# Nanobody substitutions at the interface with a clostridial UDP-N-acetylglucosamine kinase

Target, UDP-N-acetylglucosamine kinase from Clostridia: MKRYTVIAGINGVGKSSLRGVLEGQGILLGHVIDADMIAREHHNDPISAGKQAIKEINECLKRDISFTQETTLAGRRIEQTMKQAKKQGYSISLFYVGISSMEESIIRIANRVRKGGHNIPTEDVLRRYKGRFEAFKRVVSYCDEITFYDNENGFVKVAELVNGIFRYTNGYRPAWLTELKTVVGWQEGKE

Starting nanobody, numbered sequentially rather than by an antibody scheme: EVQLVESGGGLVQPGGSLRLSCAASGFSFKFSARIGWVRRAPGKGEELVARIESVIGPTYYADSVKGRFTISADISKNTAYLQMNSLRVEDTAVYYCARETRRINRPPTFDIWGQGTLVTVSS

Co-folded model of the target and the binder:
């Protein structure tokens, strides 16, 4: 079964480390589109690196092979890729990684701005905060499954979303997950 | 609880048409839902007839029904449909709708099934 795997989260949460954990569990990720390696090969030119990543995605889709992408979910390309992959019969699995302390810092800054406080650069923090929710909402309906990890003290699976039903898989309830669940408005599973 | 309920089966002449419905509860077609119609004729195994993905549309038709059957979904009614045209005697079967669940560490499986609805094509 051909699969499009997406490993997602804001920069710094450990997306590539989770990729290694998944591989160690025997999960087949297919062709890995490693954005950091592409950026280094393209002299950290984001335009050139982005073009190469799109080329590799398109080659995988053309050849009907399984592939894995690490992403922040920013932009519109990820939704387009998910739509095309599903039309071609791919299964889509999303692994989302958060770190409570990083997400709490973003929320704290956003709350200060809402109350009239100012820290530089406030616009960039708000853009990331809003983009996280908006991007996730746009892609959630395409995913066959979503697995949520927190990486504050090593990777912990905290929840899953399967067939539109959200279920906690751990007693640990990070605040970022609770907020995201509220924003998306999932139906909760009874068990 | 998650349920699928079929309706619309019955007796029809060869060349006729029927529309089967599959009403879902306990989960929403607003999120990726994969609904298949599977038929079982007397003394025969199961055949996947068609599959739809609720967000992007039809994803599979068996060769035996291509051009005659159309699968669709109405997200607002949380219901999938199988429009069966130009029916033949060999289409006689009990038709089940089923939800296909796909997980990264497991093979795809149909985990929720309806009760089935009988379609008889006979002169």
């Amino acid at each position: 079964m051909k699969r499009y795997t997406v490993i997602a989260g804001i920069n710094g949460v450990g997306k590539s480390s989770l990729r290694g954990v998944l591989e160690g569990q025997g999960i087949l990720l297919g062709h890995v589109i490693d954005a950091d390696m592409i950026a280094r090969e393209h002299h950290n030119d984001p335009i050139s690196a982005g073009k190469q990543a799109i080329k590799e995605i398109n080659e995988c889709l053309k050849r009907d092979i399984s592939f894995t992408q690490e992403t922040t979910l920013a932009g519109r390309r990820i939704e387009q890729t998910m739509k095309q992959a599903k039309k071609q019969g791919y299964s889509i699995s999303l692994f989302y990684v958060g770190i409570s302390s990083m997400e709490e810092s973003i929320i704290r800054i956003a709350n200060r701005v809402r109350k009239g406080g100012h820290n530089i650069p406030t616009e960039d923090v708000l853009r990331r905060y809003k983009g996280r929710f908006e991007a996730f909402k746009r892609v959630v309906s395409y995913c066959d499954e979503i697995t949520f990890y927190d990486n504050e003290n090593g990777f912990v699976k905290v929840a899953e979303l399967v067939n539109g039903i959200f279920r906690y898989t751990n007693g640990y309830r990070p605040a970022w997950l609770t907020e995201l669940k509220t924003v998306v408005g999932w139906q909760e599973g009874k068990e | 609880e998650v349920q699928l309920v079929e309706s619309g089966g019955g007796l029809v002449q060869p060349g006729g048409s029927l529309r089967l419905s599959c009403a879902a509860s306990g989960f929403s077609f607003k999120f990726s839902a994969r609904i298949g119609w599977v038929r079982r004729a007397p003394g025969k195994g199961e055949e996947l007839v068609a599959r739809i993905e609720s967000v992007i549309g039809p994803t599979y038709y068996a060769d035996s029904v291509k051009g005659r059957f159309t699968i669709s979904a109405d997200i607002s009614k949380n219901t999938a449909y199988l429009q069966m045209n130009s029916l033949r005697v060999e289409d006689t079967a009990v038709y089940y709708c089923a939800r296909e669940t796909r997980r990264i560490n497991r093979p795809p499986t149909f985990d929720i099934w309806g009760q089935g609805t009988l379609v008889t094509v006979s002169s």

All structures and effects on binding described here were computed, not measured.

## The CDR3 tip and the CDR2 loop

The first candidate carried Ile104Leu in CDR3, where the isoleucine lay against target Arg3, Ile27, Phe95 and Glu145 and made a backbone hydrogen bond to Glu145. Predicted binding was reduced. Leucine kept the hydrogen bond, but both it and binder Arg103 stopped packing against Glu145, suggesting that isoleucine's branching fitted better. The starting design remained the template, the best design so far and the basis for the next candidate.

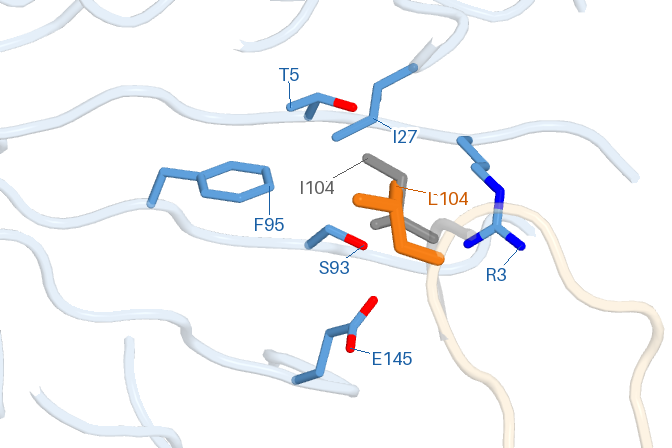
Ile104Leu, with the old side chain in gray, the new one in orange, and target residues including Arg3, Ile27, Phe95 and Glu145 in blue. The close-ups each come from a single predicted structure, whose polar contacts are dashed; only those that persist from model to model count as bonds in the text.

Ile56Val shortened a CDR2 side chain that rested on target Lys86, Lys87 and Tyr142. Computed binding went up, and Val56 entered the template. Valine reached the same helical residues, so the extra carbon was apparently unnecessary and may have crowded them.

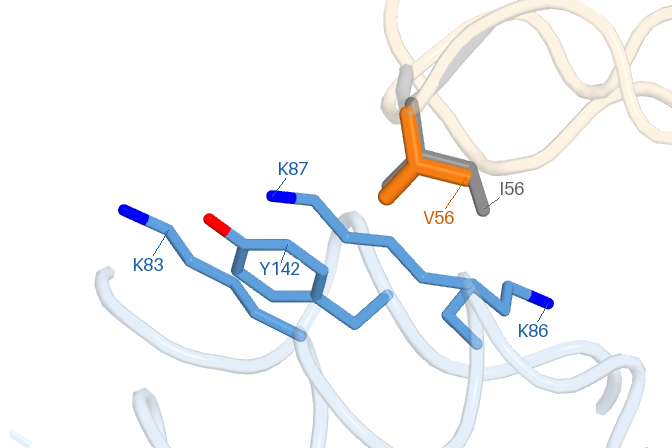
Ile56Val beside target Lys83, Lys86, Lys87 and Tyr142.

Next door, Val55Pro replaced a residue touching target Ser141 and Tyr142. Predicted affinity rose, and the proline was carried forward. It only grazed Ser141, but binder Ser32 gained a hydrogen bond to target Asp144, and binder Pro58 met target Gly89. Binder Val56 left target Lys86, while binder Arg34 and Arg102 lost hydrogen bonds to the target backbone. Proline may have reshaped the loop, though these mixed changes did not clearly explain the gain.

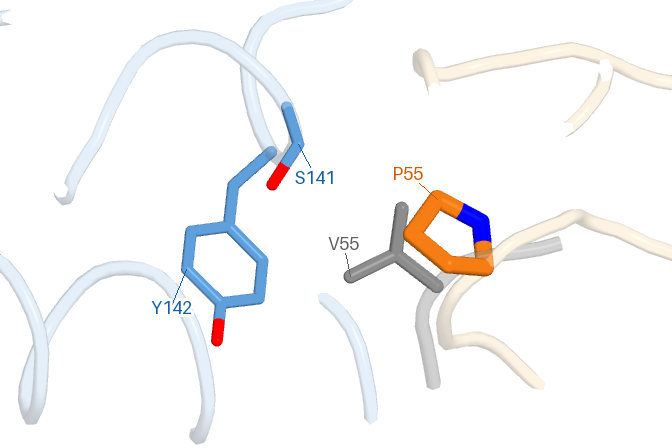
Val55Pro with target Ser141 and Tyr142.

## CDR1 and CDR3 around target Asp144 and Glu145

Lys30Arg and Arg34Tyr were made together in CDR1. Lys30 had brushed target Ser141, while Arg34 formed a salt bridge with target Asp144 despite lying near the positive charge of target Lys86. By the model, this candidate was far less likely to bind, and it was dropped. It could not be placed reliably on the target, and the pair alone did not show which substitution was responsible.

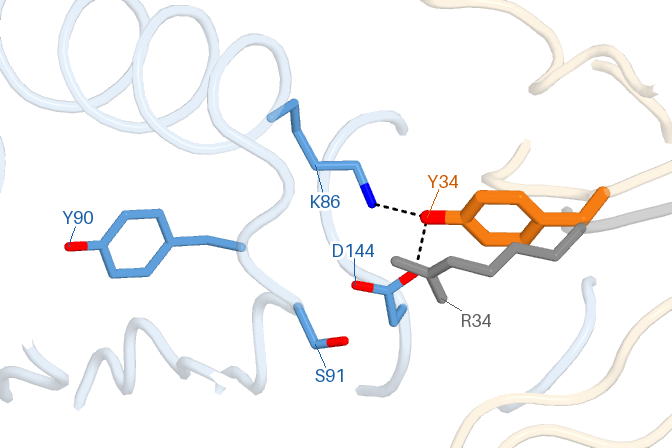
Arg34Tyr near target Lys86, Tyr90, Ser91 and Asp144.

In CDR3, Ile104Tyr was paired with Asn105Gly. Ile104 sat among target Arg3, Ile27, Ser93, Phe95 and Glu145, and Asn105 also touched Ile27. Computed binding went down sharply, so the template stood. Tyrosine hydrogen-bonded to the backbone of target Leu28 but no longer packed against Ser93, Phe95 or Glu145, and glycine made no stable contact. Binder Arg102 and Arg103 lost hydrogen bonds too. An oversized ring, a looser backbone or both may have displaced the loop.

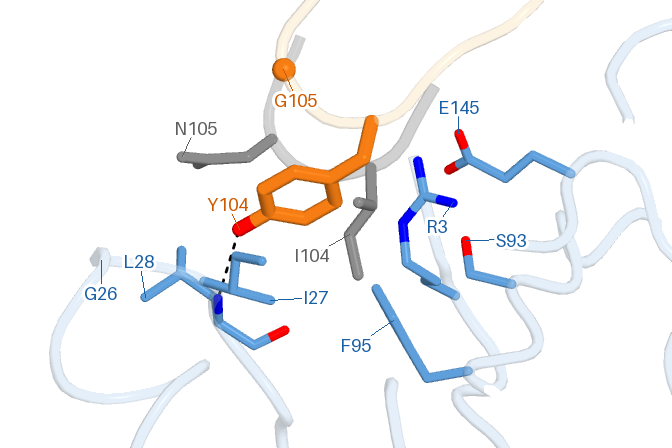
Ile104Tyr and Asn105Gly among target residues including Arg3, Ile27, Leu28, Phe95 and Glu145.

Arg34Tyr was then made alone, replacing the binder arginine paired with target Asp144. Predicted affinity fell steeply, and the candidate, which had no dependable bound arrangement, was discarded. This substitution was thus sufficient to account for the earlier CDR1 loss. A neutral ring cannot form the salt bridge and may also have fitted poorly.

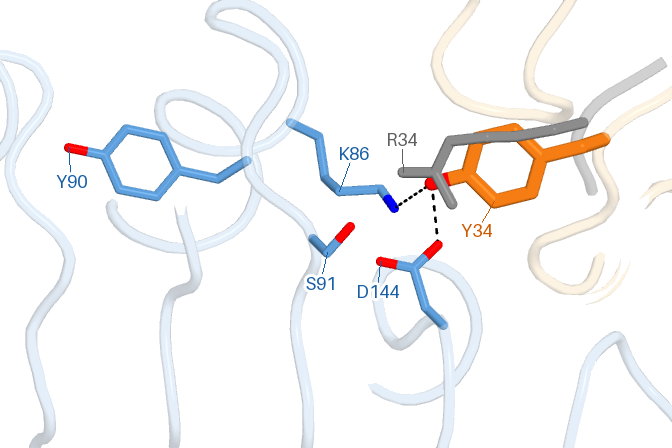
Arg34Tyr as a single substitution, with target Lys86, Tyr90, Ser91 and Asp144.

## The target helices and the patch around Met1

Pro55Val and Pro58Ala exchanged the CDR2 prolines, which had skimmed target Ser141 and rested on target Gly89, respectively. Predicted binding was improved, and both substitutions joined the template. Val55 again met target Ser141 and Tyr142, and Ala58 touched target Lys87. Binder Arg34 recovered its hydrogen bond to the target Tyr90 backbone, and binder Ser32 and Val56 regained packing, although the Ser32 bond to target Asp144 and the salt bridge from binder Glu53 to target Lys86 were lost. Only Ala58 distinguished this candidate from the earlier Ile56Val template, so alanine was favored in that setting, perhaps because it let the loop settle against the helix.

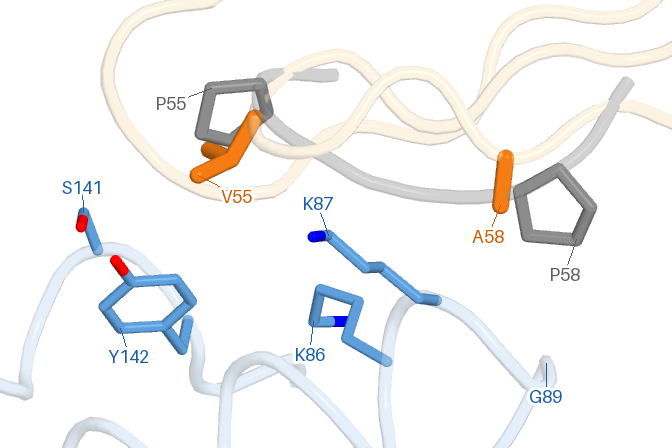
Pro55Val and Pro58Ala with target Lys86, Lys87, Gly89, Ser141 and Tyr142.

Another candidate combined Ser32Met with Arg102Lys. In CDR1, Ser32 hydrogen-bonded to target Lys86, touched target Tyr142 and made a backbone-to-backbone hydrogen bond with target Ser141. In CDR3, Arg102 lay on target Met1 and hydrogen-bonded to target Ser91. Predicted binding was greatly reduced, and neither substitution was kept. No trustworthy complex emerged. Methionine may have been too long for the serine's space, but its effect could not be separated from the lysine's.

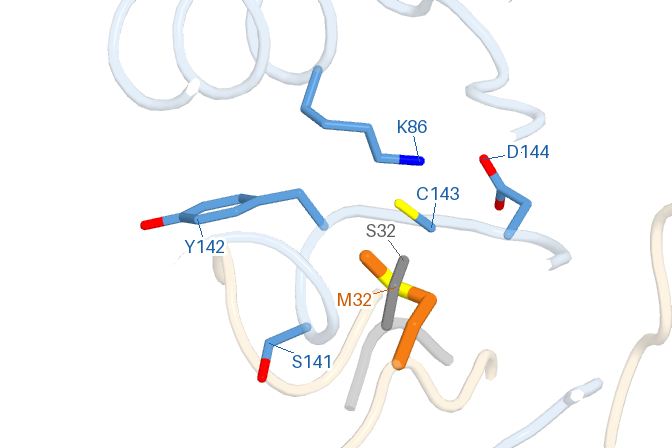
Ser32Met beside target Lys86, Ser141, Tyr142, Cys143 and Asp144.

Arg102Ile put a branched hydrocarbon in place of that same arginine at target Met1 and Ser91. Predicted binding was essentially unchanged, and the template retained arginine. Isoleucine lost the hydrogen bond but touched target Met1 and Asp144, while binder Ile104 gained a backbone hydrogen bond to target Arg3. These changes may have balanced out, and a positive charge seemed dispensable here.

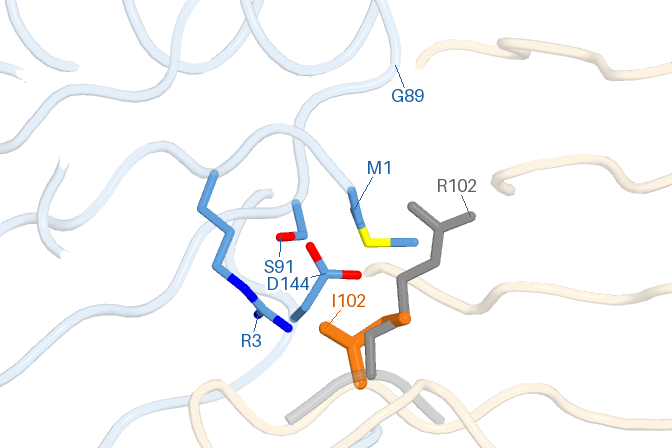
Arg102Ile with target Met1, Arg3, Gly89, Ser91 and Asp144.

Ser32Ile and Val56Glu altered two binder residues that both contacted target Lys86 and Tyr142, with Val56 also reaching target Lys87. Computed binding dropped a long way, and the pair was set aside. Ile32 kept the backbone bond and added packing against target Asp144, but lost the hydrogen bond to Lys86. Glu56 touched target Lys83 and Tyr142 without forming a salt bridge to any nearby lysine. Binder Arg34 and Glu53 also lost contacts. Either the missing hydroxyl or the unpaired charge could have been costly.

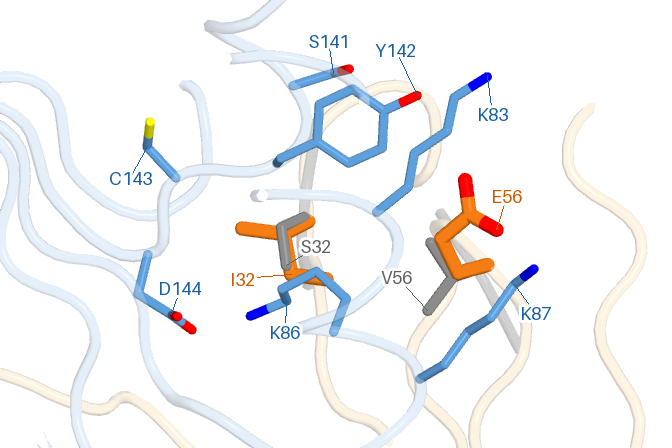
Ser32Ile and Val56Glu with target residues including Lys83, Lys86, Lys87, Tyr142 and Asp144.

Phe31His came with Arg102Lys. The CDR1 phenylalanine nestled against target Val140, Ser141, Gly164 and Trp186, while Arg102 contacted target Met1 and Ser91. The model made this candidate much less likely to bind, leaving the template as it was. His31 retained only Gly164, and Lys102 touched Met1 and Ser91 without the hydrogen bond. Binder Val55 and Pro108 lost contacts as well. Since position 102 had tolerated isoleucine, the smaller, polar ring on a largely hydrophobic patch was the likelier cause, though it was not tested alone.

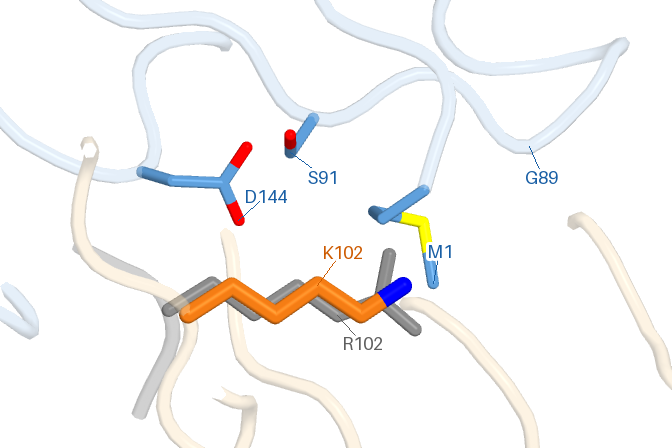
Arg102Lys near target Met1, Gly89, Ser91 and Asp144.

## Around target Lys86 and the neighboring acidic residues

Val56Tyr introduced an aromatic ring where valine met target Lys86, Lys87 and Tyr142. Predicted affinity fell markedly, and valine stayed. Tyrosine kept both lysines and reached target Lys83 but lost Tyr142, as though it were too bulky to sit where valine had.

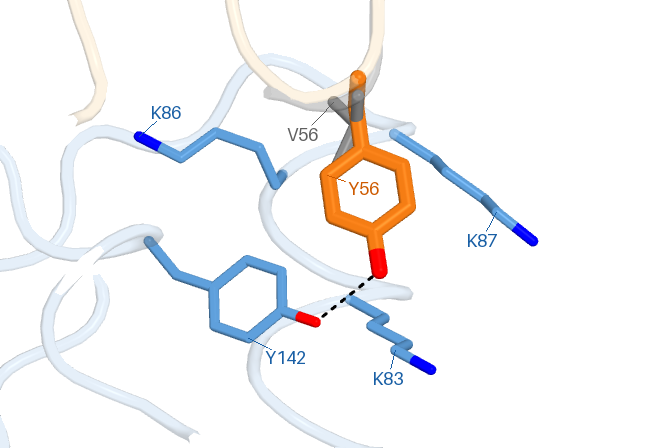
Val56Tyr beside target Lys83, Lys86, Lys87 and Tyr142.

Ser32Tyr and Arg103Tyr changed CDR1 and CDR3 at once. Ser32 had hydrogen-bonded to target Lys86 and Ser141. Arg103 formed salt bridges with target Glu145 and Glu160, lay against target Val162 and bonded through its backbone to target Arg3. Computed binding went far down, and the candidate was not kept. Its position on the target was uncertain, so crowding at 32 and lost charge pairing at 103 both remained possible explanations.

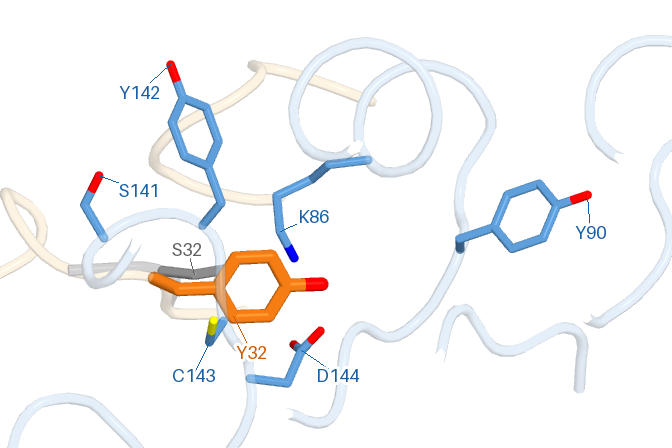
Ser32Tyr, with the variant laid onto the earlier design's pose, near target residues including Lys86, Ser141, Tyr142 and Asp144.

Val56Ile restored the starting residue at the contact with target Lys86, Lys87 and Tyr142. Predicted binding was reduced, so the template kept valine. The partners were identical and did not explain the difference, but the result agreed with the earlier preference for a compact side chain.

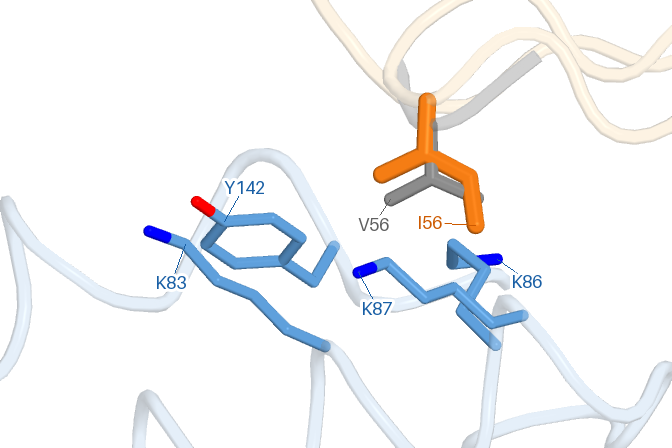
Val56Ile with target Lys83, Lys86, Lys87 and Tyr142.

Ser32Arg with Arg34Tyr replaced the binder serine at target Lys86, Ser141 and Tyr142 and the binder arginine bonded to target Tyr90 and Asp144. Predicted affinity fell heavily, and both substitutions were rejected. The model found no reliable placement, as with every candidate carrying Tyr34, so the effect of Arg32 itself remained unknown.

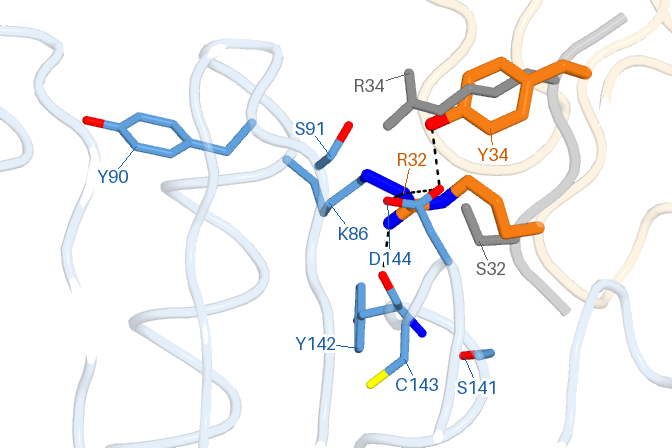
Ser32Arg and Arg34Tyr among target residues including Lys86, Tyr90, Ser141, Tyr142 and Asp144.

## The whole interface

The best design differed from the start by Ile56Val and Pro58Ala. Its predicted binding was greatly improved, and its interface was modelled with confidence.

Final nanobody: EVQLVESGGGLVQPGGSLRLSCAASGFSFKFSARIGWVRRAPGKGEELVARIESVVGATYYADSVKGRFTISADISKNTAYLQMNSLRVEDTAVYYCARETRRINRPPTFDIWGQGTLVTVSS

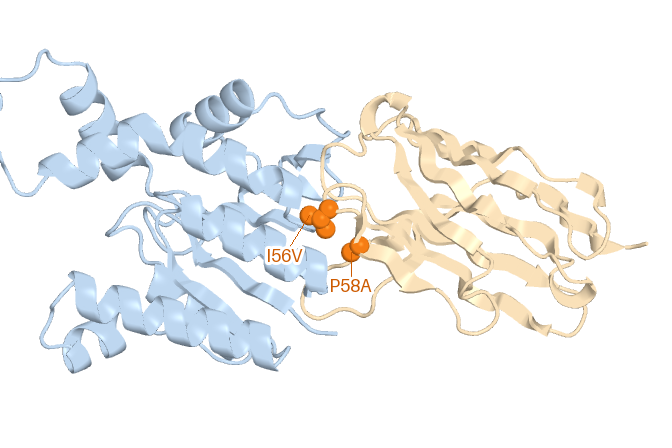
The final complex, with the target in pale blue, the binder in pale orange, and the changed side chains, Val56 and Ala58, as orange spheres.

The predictions favored compact CDR2 side chains against the target helices bearing Lys86, Lys87 and Tyr142: valine at binder position 56 and, alongside Val55, alanine at 58. They also favored binder Arg34 opposite target Asp144, and the branched, hydrophobic Ile104 against target Ile27 and Phe95. Binder position 102 accepted either arginine or isoleucine.

Evidence from paired substitutions, which was less certain, supported keeping a hydrophobic ring at binder position 31, a small hydrogen-bonding serine at 32, and arginine at 103 facing target Glu145 and Glu160. The clearest things to avoid, by the model, were tyrosine at 34 or 56 and, less severely, isoleucine at 56 or leucine at 104.